The starting design was a 78-residue minibinder with three helices, and its target was large ribosomal subunit protein bL9 from Planctomycetota.

Target sequence: MTTRKMRTPTFPRLPKGPNGGIQLMLIQNVEHLGKAGDVVEVKPGHANNYLLPEGLAIVATDHHKRMVDKHRAKLAEIEKQRLASLRQLADQLSKQSINVEANANDEGHLYGSVGATEIVSALKANGFTITSEQVRLEGVLKELGLYTVKIQLHQEVGTELKVWVVPTAAN

Starting design: MSEREIRRLERLPRLYVRLFRRVARQVRESGNIEAAEEAMRQAAEQLKSPEARRVMLRALRRAMRELEREAERRARRR

Modelled complex:
Amino acid sequence: MTTRKMRTPTFPRLPKGPNGGIQLMLIQNVEHLGKAGDVVEVKPGHANNYLLPEGLAIVATDHHKRMVDKHRAKLAEIEKQRLASLRQLADQLSKQSINVEANANDEGHLYGSVGATEIVSALKANGFTITSEQVRLEGVLKELGLYTVKIQLHQEVGTELKVWVVPTAAN
Amino acid sequence: MSEREIRRLERLPRLYVRLFRRVARQVRESGNIEAAEEAMRQAAEQLKSPEARRVMLRALRRAMRELEREAERRARRR
């Protein structure tokens, strides 16, 4: 019987969990076990006969833990950049005012109302893409005027927008 | 010029004067009148009709002068 031995660099002892199983890092989502990047403990048979040969996991070593940490750091940096972009948008919105045209009677009461949908449409016309859920109104606007409307761009990023409800010239 | 157009032109200036007076009082109390005046000017410039734009800008100047006079009257009462 001929067994081919591969020369490998020095590797640490296989990491073991509290129950004597083999600690693996998943490199793909495995149903009922975990997601890519999770460190799991499995029975040696499951590791050696399925997860490792099929390429679904690798032995969790310090090198692989460093790779996972590098990936997590990259994701955190992407999120940090996304939040920075949202804060820049919030600053731009706080310095803006937008007009929403509406029909009103002679006393300045609107025949209809102005709600989040109308504000979103006016923002889109001014080059800002905001969803109705991000517009926080405690009701609808029913009179001509200047309003300060809260815009919540993210759980951690909020701002205020000045909204003019003005008479329409098209009527 | 039709009667509909005449009524629109007459009604629109009154609505803008009402709007500007309401906002000018609100902003004077909160303290940043220059930013509010610029925002009102931007609103006027979005109007398509040059005549409506001119009327709205005149209404803005009138509202600002009235706000100034109200401030002077209050200062003398102190």
């Amino acid at each position: 019987m001929t067994t081919r031995k591969m020369r490998t660099p020095t590797f640490p002892r296989l990491p073991k969990g509290p129950n004597g199983g083999i600690q693996l890092m998943l490199i793909q989502n495995v149903e009922h076990l975990g997601k890519a990047g999770d460190v799991v403990e499995v029975k040696p048979g499951h590791a050696n006969n399925y997860l490792l040969p099929e390429g679904l996991a690798i032995v969790a070593t310090d090198h692989h833990k460093r790779m996972v940490d590098k990936h997590r750091a990259k994701l955190a940096e992407i999120e940090k950049q996304r939040l920075a972009s949202l804060r820049q948008l919030a600053d731009q919105l706080s310095k803006q005012s937008i007009n929403v045209e509406a029909n009103a009677n002679d006393e300045g009461h609107l025949y209809g109302s102005v709600g989040a949908t109308e504000i979103v449409s006016a923002l889109k016309a001014n080059g800002f893409t905001i969803t109705s859920e991000q517009v926080r109104l405690e009701g609808v606007l029913k009179e001509l005027g200047l309003y300060t409307v809260k815009i919540q761009l993210h759980q951690e990023v909020g701002t205020e927008l000045k909204v003019w409800v003005v008479p329409t010239a098209a009527n | 010029m039709s009667e509909r157009e005449i009524r629109r032109l007459e009604r629109l200036p009154r609505l803008y004067v009402r709007l500007f007076r309401r906002v000018a009082r609100q902003v004077r109390e909160s303290g940043n009148i220059e930013a509010a005046e610029e925002a009102m000017r931007q609103a006027a410039e979005q109007l398509k009709s040059p005549e409506a734009r001119r009327v709205m800008l005149r209404a803005l100047r009138r509202a600002m002068r009235e706000l100034e006079r109200e401030a002077e009257r209050r200062a003398r009462r102190r």

All structures and outcomes here came from computer prediction, and none was confirmed by experiment.

The binder's first helix lay across the target's loops and strands. Its Leu12, Leu15, Tyr16, Leu19 and Val23 covered a largely nonpolar patch that included target Leu144, Trp164 and Pro167, while its Arg11 and Arg22 formed salt bridges with target Asp106 and Glu143. The second helix met target Trp164 and Asn99. Throughout, residues numbered up to 78 are the binder's, and higher numbers are the target's. Each variant was made from the baseline, meaning the best design so far.

## Variant 1: Y16R and M40Y

With Y16R and M40Y in place, the baseline was predicted to remain the better binder. Tyr16 had rested on target Pro167 and hydrogen-bonded to its backbone, while Met40 had leaned on Trp164. The variant could not be placed reliably, so lost ring contact at 16 and crowding at 40 were only possible explanations.

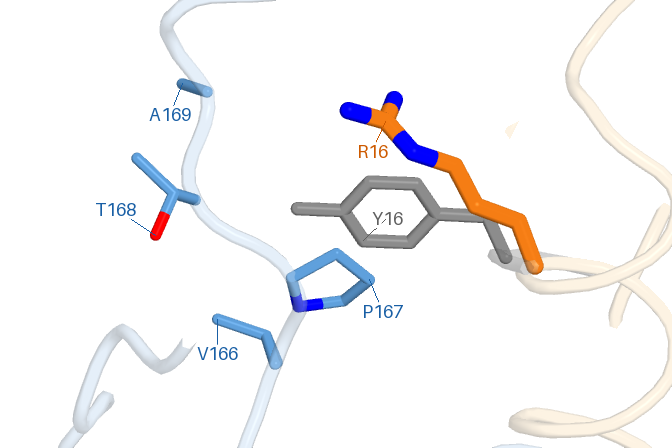
Y16R is shown with the old side chain in gray, the new one in orange, and target Val166, Pro167, Thr168 and Ala169 in blue. Here and below, any dashes link polar atoms that lie close in one sampled model; the text goes by what most predictions agree on, which may be fewer bonds.

## Variant 2: Q26I and A36L

Modelled binding moved downward after Q26I and A36L. Gln26 had only grazed target Leu146, as Ala36 had Trp164. No dependable arrangement emerged to show which replacement was responsible.

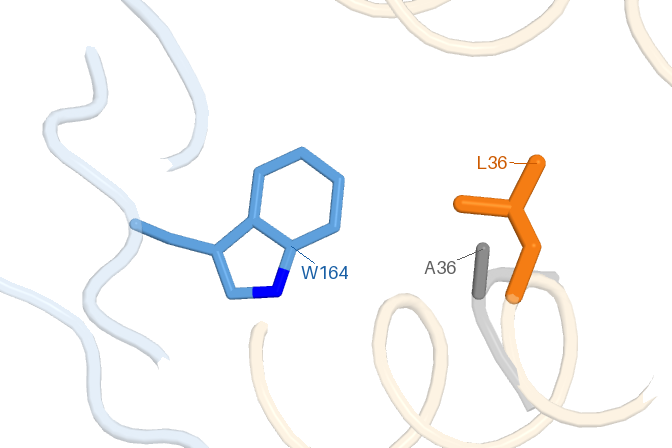
A36L is shown with target Trp164.

## Variant 3: M40V and R41A

M40V and R41A left the predicted interaction about as strong as before. Valine kept methionine's contact with target Trp164, and position 41 had no lasting contact in either form. Binder Phe20 also settled against Trp164, without evident benefit, and the baseline stayed.

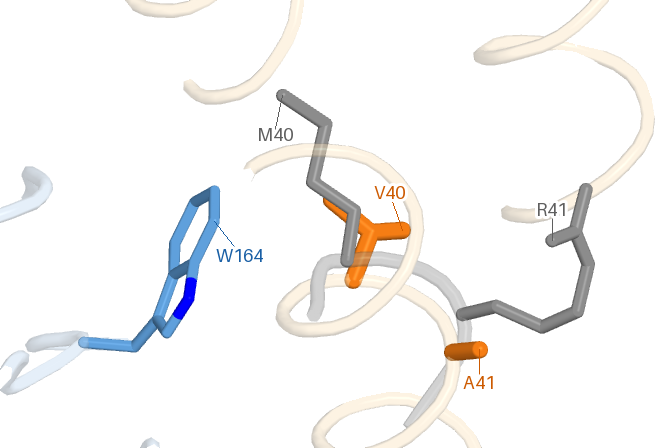
M40V and R41A are shown with target Trp164.

## Variant 4: L47P

L47P came out roughly level in predicted affinity and was not kept. Neither leucine nor proline at this loop position engaged the target steadily, which probably explained the tolerance.

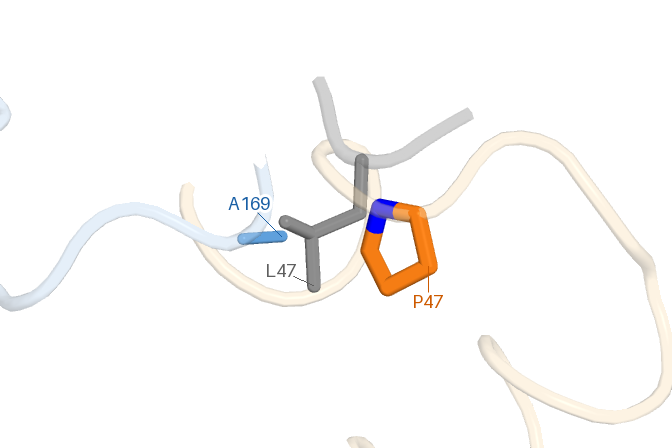
L47P is shown with target Ala169, with the old binder laid onto the new pose.

## Variant 5: L15F and V27I

L15F with V27I was likely a setback, according to the prediction. Leu15 had nestled among target Asp106, Leu144 and Pro167, whereas Val27 had no regular partner on the target. A rigid ring may have fitted poorly at 15, but the variant's placement was uncertain and the edits were not separated.

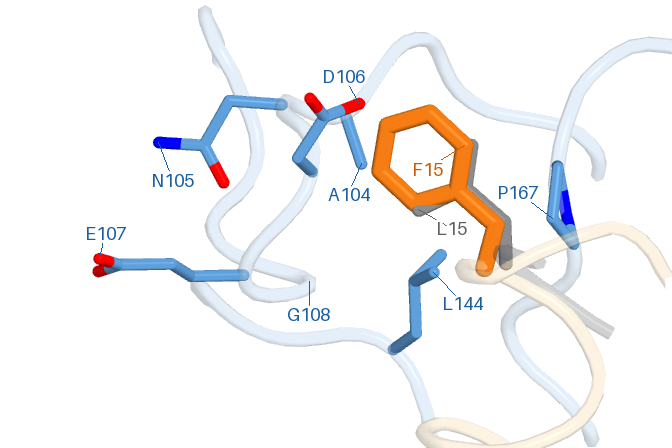
L15F is shown with target residues including Asp106, Leu144 and Pro167.

## Variant 6: R22L

The computed affinity with R22L trailed that of the baseline. Arg22 had paired with target Glu143 and hydrogen-bonded to the backbone of Leu144, and a leucine side chain can do neither. Although no trustworthy pose resulted, this single edit suggested that the positive charge mattered.

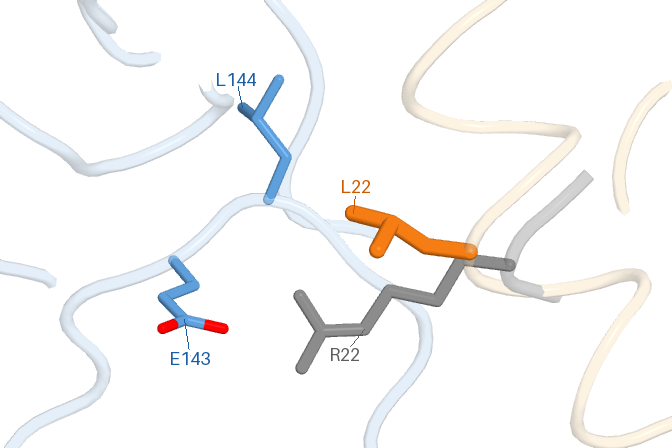
R22L is shown with target Glu143 and Leu144.

## Variant 7: A43S

With A43S in place, the baseline was outperformed in predicted binding. Ala43 had only brushed target Asn99. Serine hydrogen-bonded to it through both side chain and backbone, and also lay against Trp164. Binder Phe20 gained contact with that ring as Ala39 drew back. A small hydroxyl group apparently suited the asparagine's amide, and this variant became the baseline.

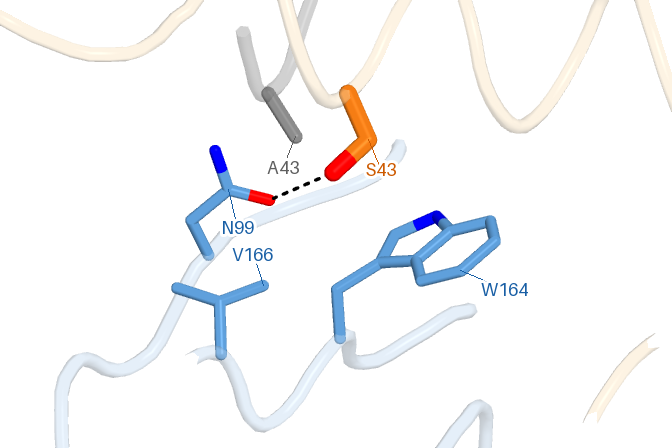
A43S is shown with target Asn99, Trp164 and Val166.

## Variant 8: A36V and A39S

Modelled binding moved upward after A36V and A39S. Val36 reached target Leu146, adding a nonpolar contact that alanine had lacked. Where Ala39 had skimmed Trp164, Ser39 sat against it and hydrogen-bonded to both it and Ser97. Binder Gln42 and Gln46 gained hydrogen bonds to Ser97 and Asn99, respectively, though Tyr16 lost its bond to Pro167.

The second helix seemed better seated on the target's strands. Neither edit could take sole credit, and both were carried forward.

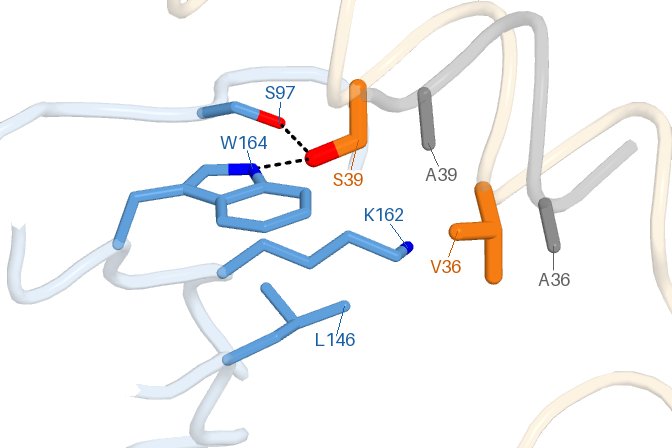
A36V and A39S are shown with target Ser97, Leu146, Lys162 and Trp164.

## Variant 9: S39T and S43G

S39T and S43G greatly weakened the predicted interaction. The serines had supplied hydrogen bonds to target Ser97, Trp164 and Asn99, and without them no convincing pose was found. Threonine's extra methyl group may have crowded a snug site, while glycine removed a hydroxyl and may have loosened the helix.

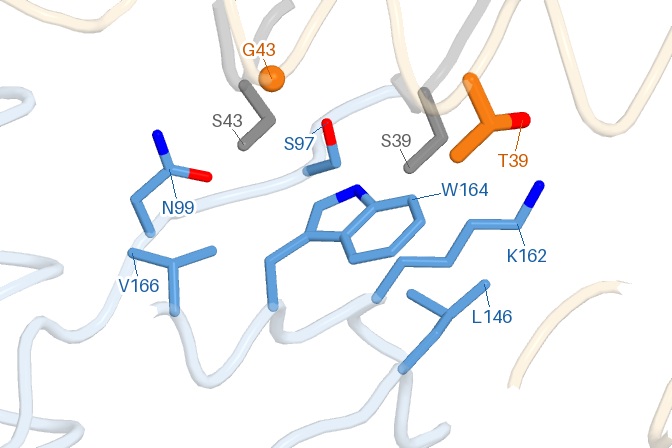
S39T and S43G are shown with target residues including Ser97, Asn99 and Trp164.

## Variant 10: R18F and V23L

R18F with V23L brought a loss of predicted affinity. Phe18 lay against target Glu107 and Gly108 but lacked arginine's hydrogen bond to the Asp106 backbone. Leu23 kept contact with Trp164 and gave up Leu146. Binder Arg11 also lost its bonds to Ala104 and Asp106, suggesting a wider disturbance along this acidic loop.

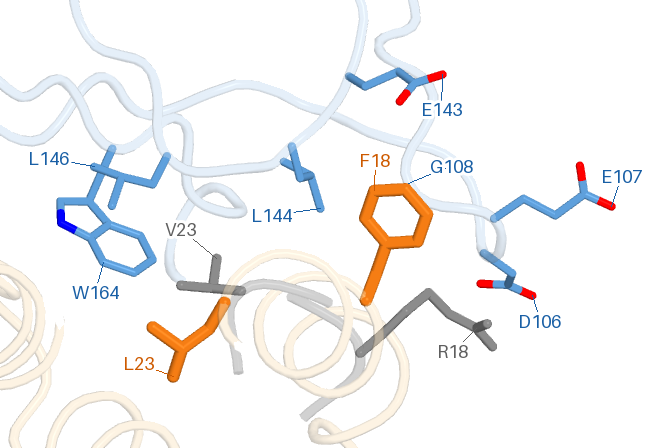
R18F and V23L are shown with target residues including Asp106, Glu107, Leu146 and Trp164.

## Variant 11: V23A and S39A

The prediction marked V23A with S39A as a likely major setback. Ala23 still met target Trp164 but no longer reached Leu146. Ala39 retained its backbone hydrogen bond to Trp164 while losing the hydroxyl's bonds to that residue and Ser97. Binder Phe20 also slipped off the ring. Either shortened side chain could have contributed.

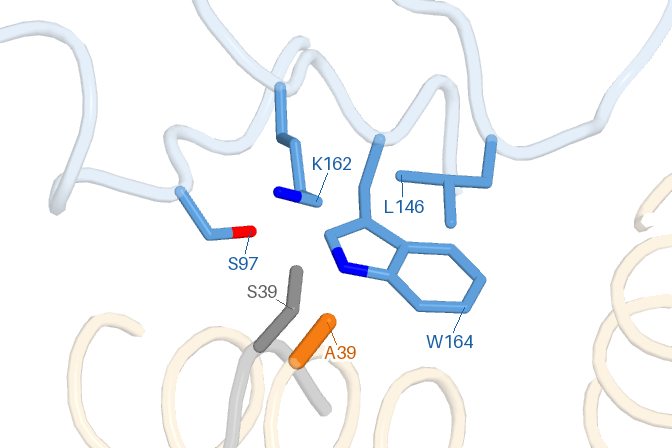
S39A is shown with target Ser97, Leu146, Lys162 and Trp164.

## Variant 12: L19M and M40A

The computed affinity with L19M and M40A far exceeded that of the baseline. Met19 touched the same target residues as leucine had (Leu144, Gly145, Trp164 and Val166), and Ala40 stayed against Trp164, so the contacts did not explain the gain. Flexible methionine may have moulded better to the patch, or alanine may have left the ring more room. Both edits entered the baseline.

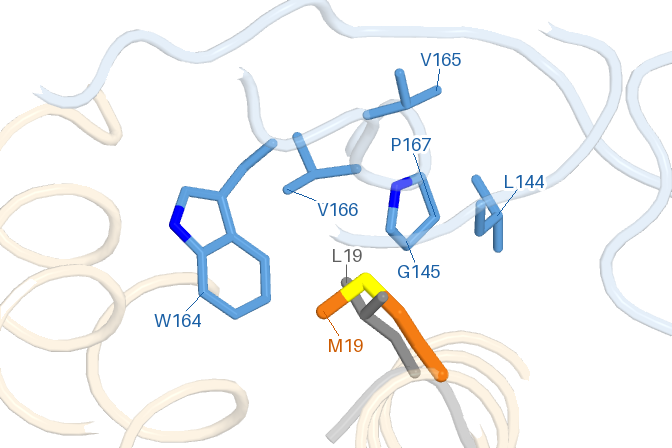
L19M is shown with target residues including Leu144, Gly145, Trp164 and Val166.

## Variant 13: A75G

With A75G in place, predicted binding roughly matched the baseline's. This position in the third helix made no sustained contact with the target as alanine or glycine, and the edit was not retained.

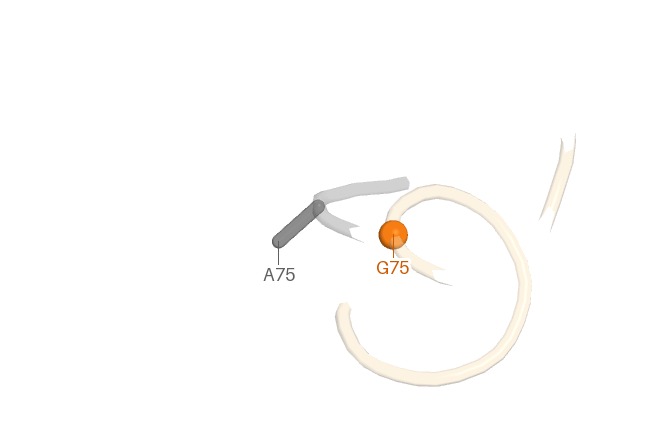
A75G is shown with no target residue close enough to be drawn.

## Variant 14: S43A and L47E

Modelled binding fell sharply after S43A and L47E. Ala43 kept the backbone hydrogen bond to target Asn99 but lost the one from its side chain. Leu47 had lightly touched Asn99, Glu101 and Val166, and glutamate now put a negative charge near Glu101. Repulsion plausibly compounded the missing bond.

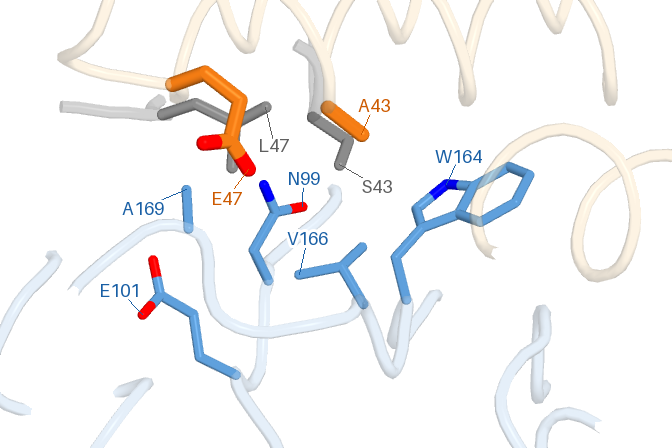
S43A and L47E are shown with target residues including Asn99, Glu101 and Trp164.

## Variant 15: R22K and A52V

R22K and A52V left the predicted interaction essentially alone. Lysine preserved the salt bridge to target Glu143 and hydrogen-bonded to the Leu144 backbone, supporting the idea that charge was what counted at 22. Val52 came just within reach of Ala169. The baseline was unchanged.

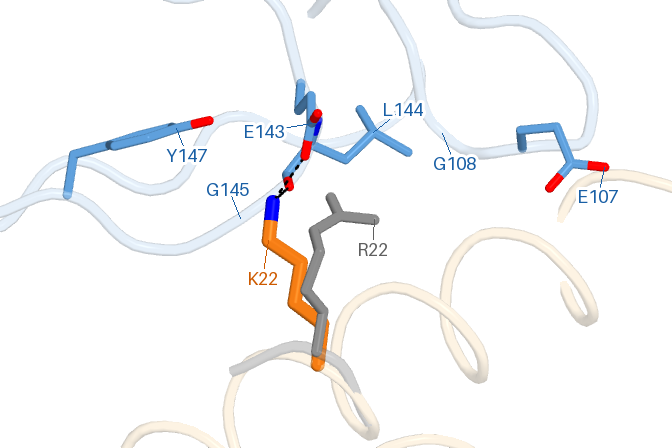
R22K is shown with target residues including Glu143 and Leu144.

## Variant 16: A40V

A40V produced a loss of predicted affinity. Both residues contacted target Trp164, but binder Gln42 traded a hydrogen bond to Ser97 for one to the Lys95 backbone, and Gln46 gained contacts. Valine had earlier looked comparable to methionine, so perhaps both were bulkier than ideal beside the ring.

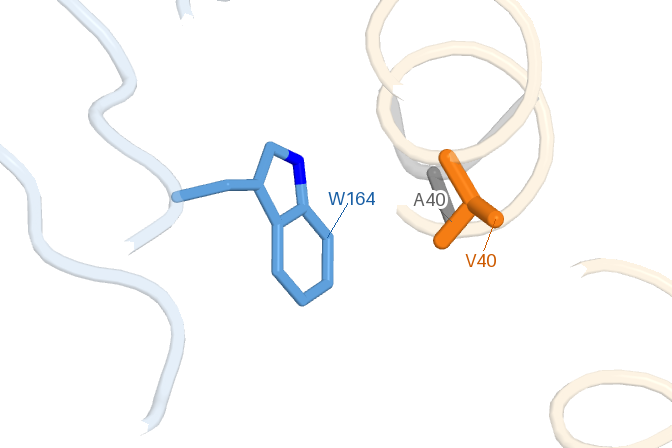
A40V is shown with target Trp164.

## Variant 17: L15W and R22L

L15W with R22L was likely a severe setback for predicted binding. Trp15 held on to target Pro167 but lost Asp106 and Leu144, and Leu22 forfeited the salt bridge to Glu143. Binder Arg11 also let go of Ala104 and Asp106. R22L had already been unfavorable alone, and the large ring may have added to the damage by displacing the helix.

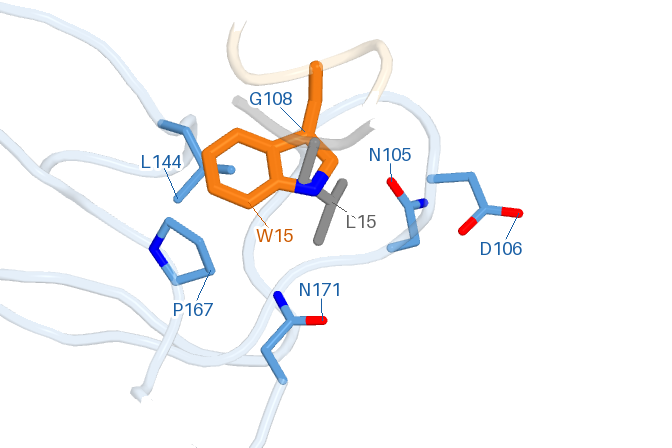
L15W is shown with target residues including Asp106, Leu144 and Pro167.

## Variant 18: L47I

The computed affinity with L47I about equalled that of the baseline. Like leucine, isoleucine stayed at the fringe, making only glancing contact with target Asn99. Contacts elsewhere came and went, and the edit was not adopted.

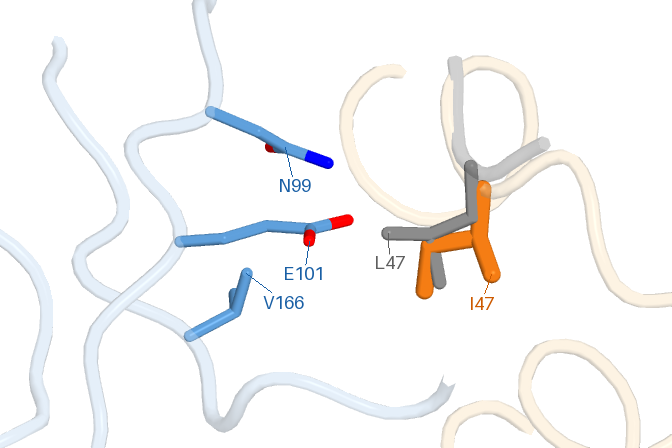
L47I is shown with target Asn99, Glu101 and Val166.

## The resulting design

The best design was variant 12, which carried L19M, A36V, A39S, M40A and A43S. It was predicted to bind far better than the starting design, and its interface was modelled with confidence.

Final sequence: MSEREIRRLERLPRLYVRMFRRVARQVRESGNIEAVEESARQSAEQLKSPEARRVMLRALRRAMRELEREAERRARRR

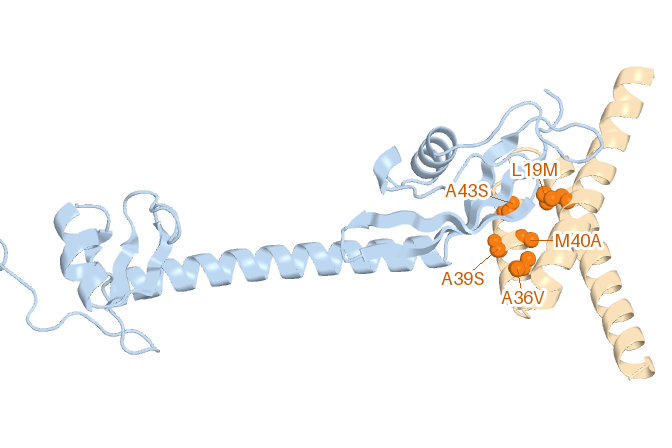
The whole final complex is shown with the target in pale blue, the binder in pale orange, and side chains that differ from the start as orange spheres.

## What this target wanted

The predictions favored a close nonpolar fit around target Trp164 and the neighboring Leu144, Leu146, Val166 and Pro167. Binder Leu12, Leu15, Tyr16, Met19, Phe20, Val23 and Val36 supplied it. Where the second helix met the strands, small side chains did best: alanine at 40, and serines at 39 and 43 that could hydrogen-bond to target Ser97, Trp164 and Asn99, supported by Gln42 and Gln46.

Along the acidic edge, the favored design kept arginines at 11 and 18 facing target Asp106 and Glu107, and either arginine or lysine served at 22 opposite Glu143. Single edits argued against leucine at 22 and against enlarging Ala40 to valine. With less certainty, because the edits came in pairs, the predictions also discouraged aromatic rings at 15 or 18, resizing Val23, replacing either serine, and placing a negative charge at 47 beside target Glu101.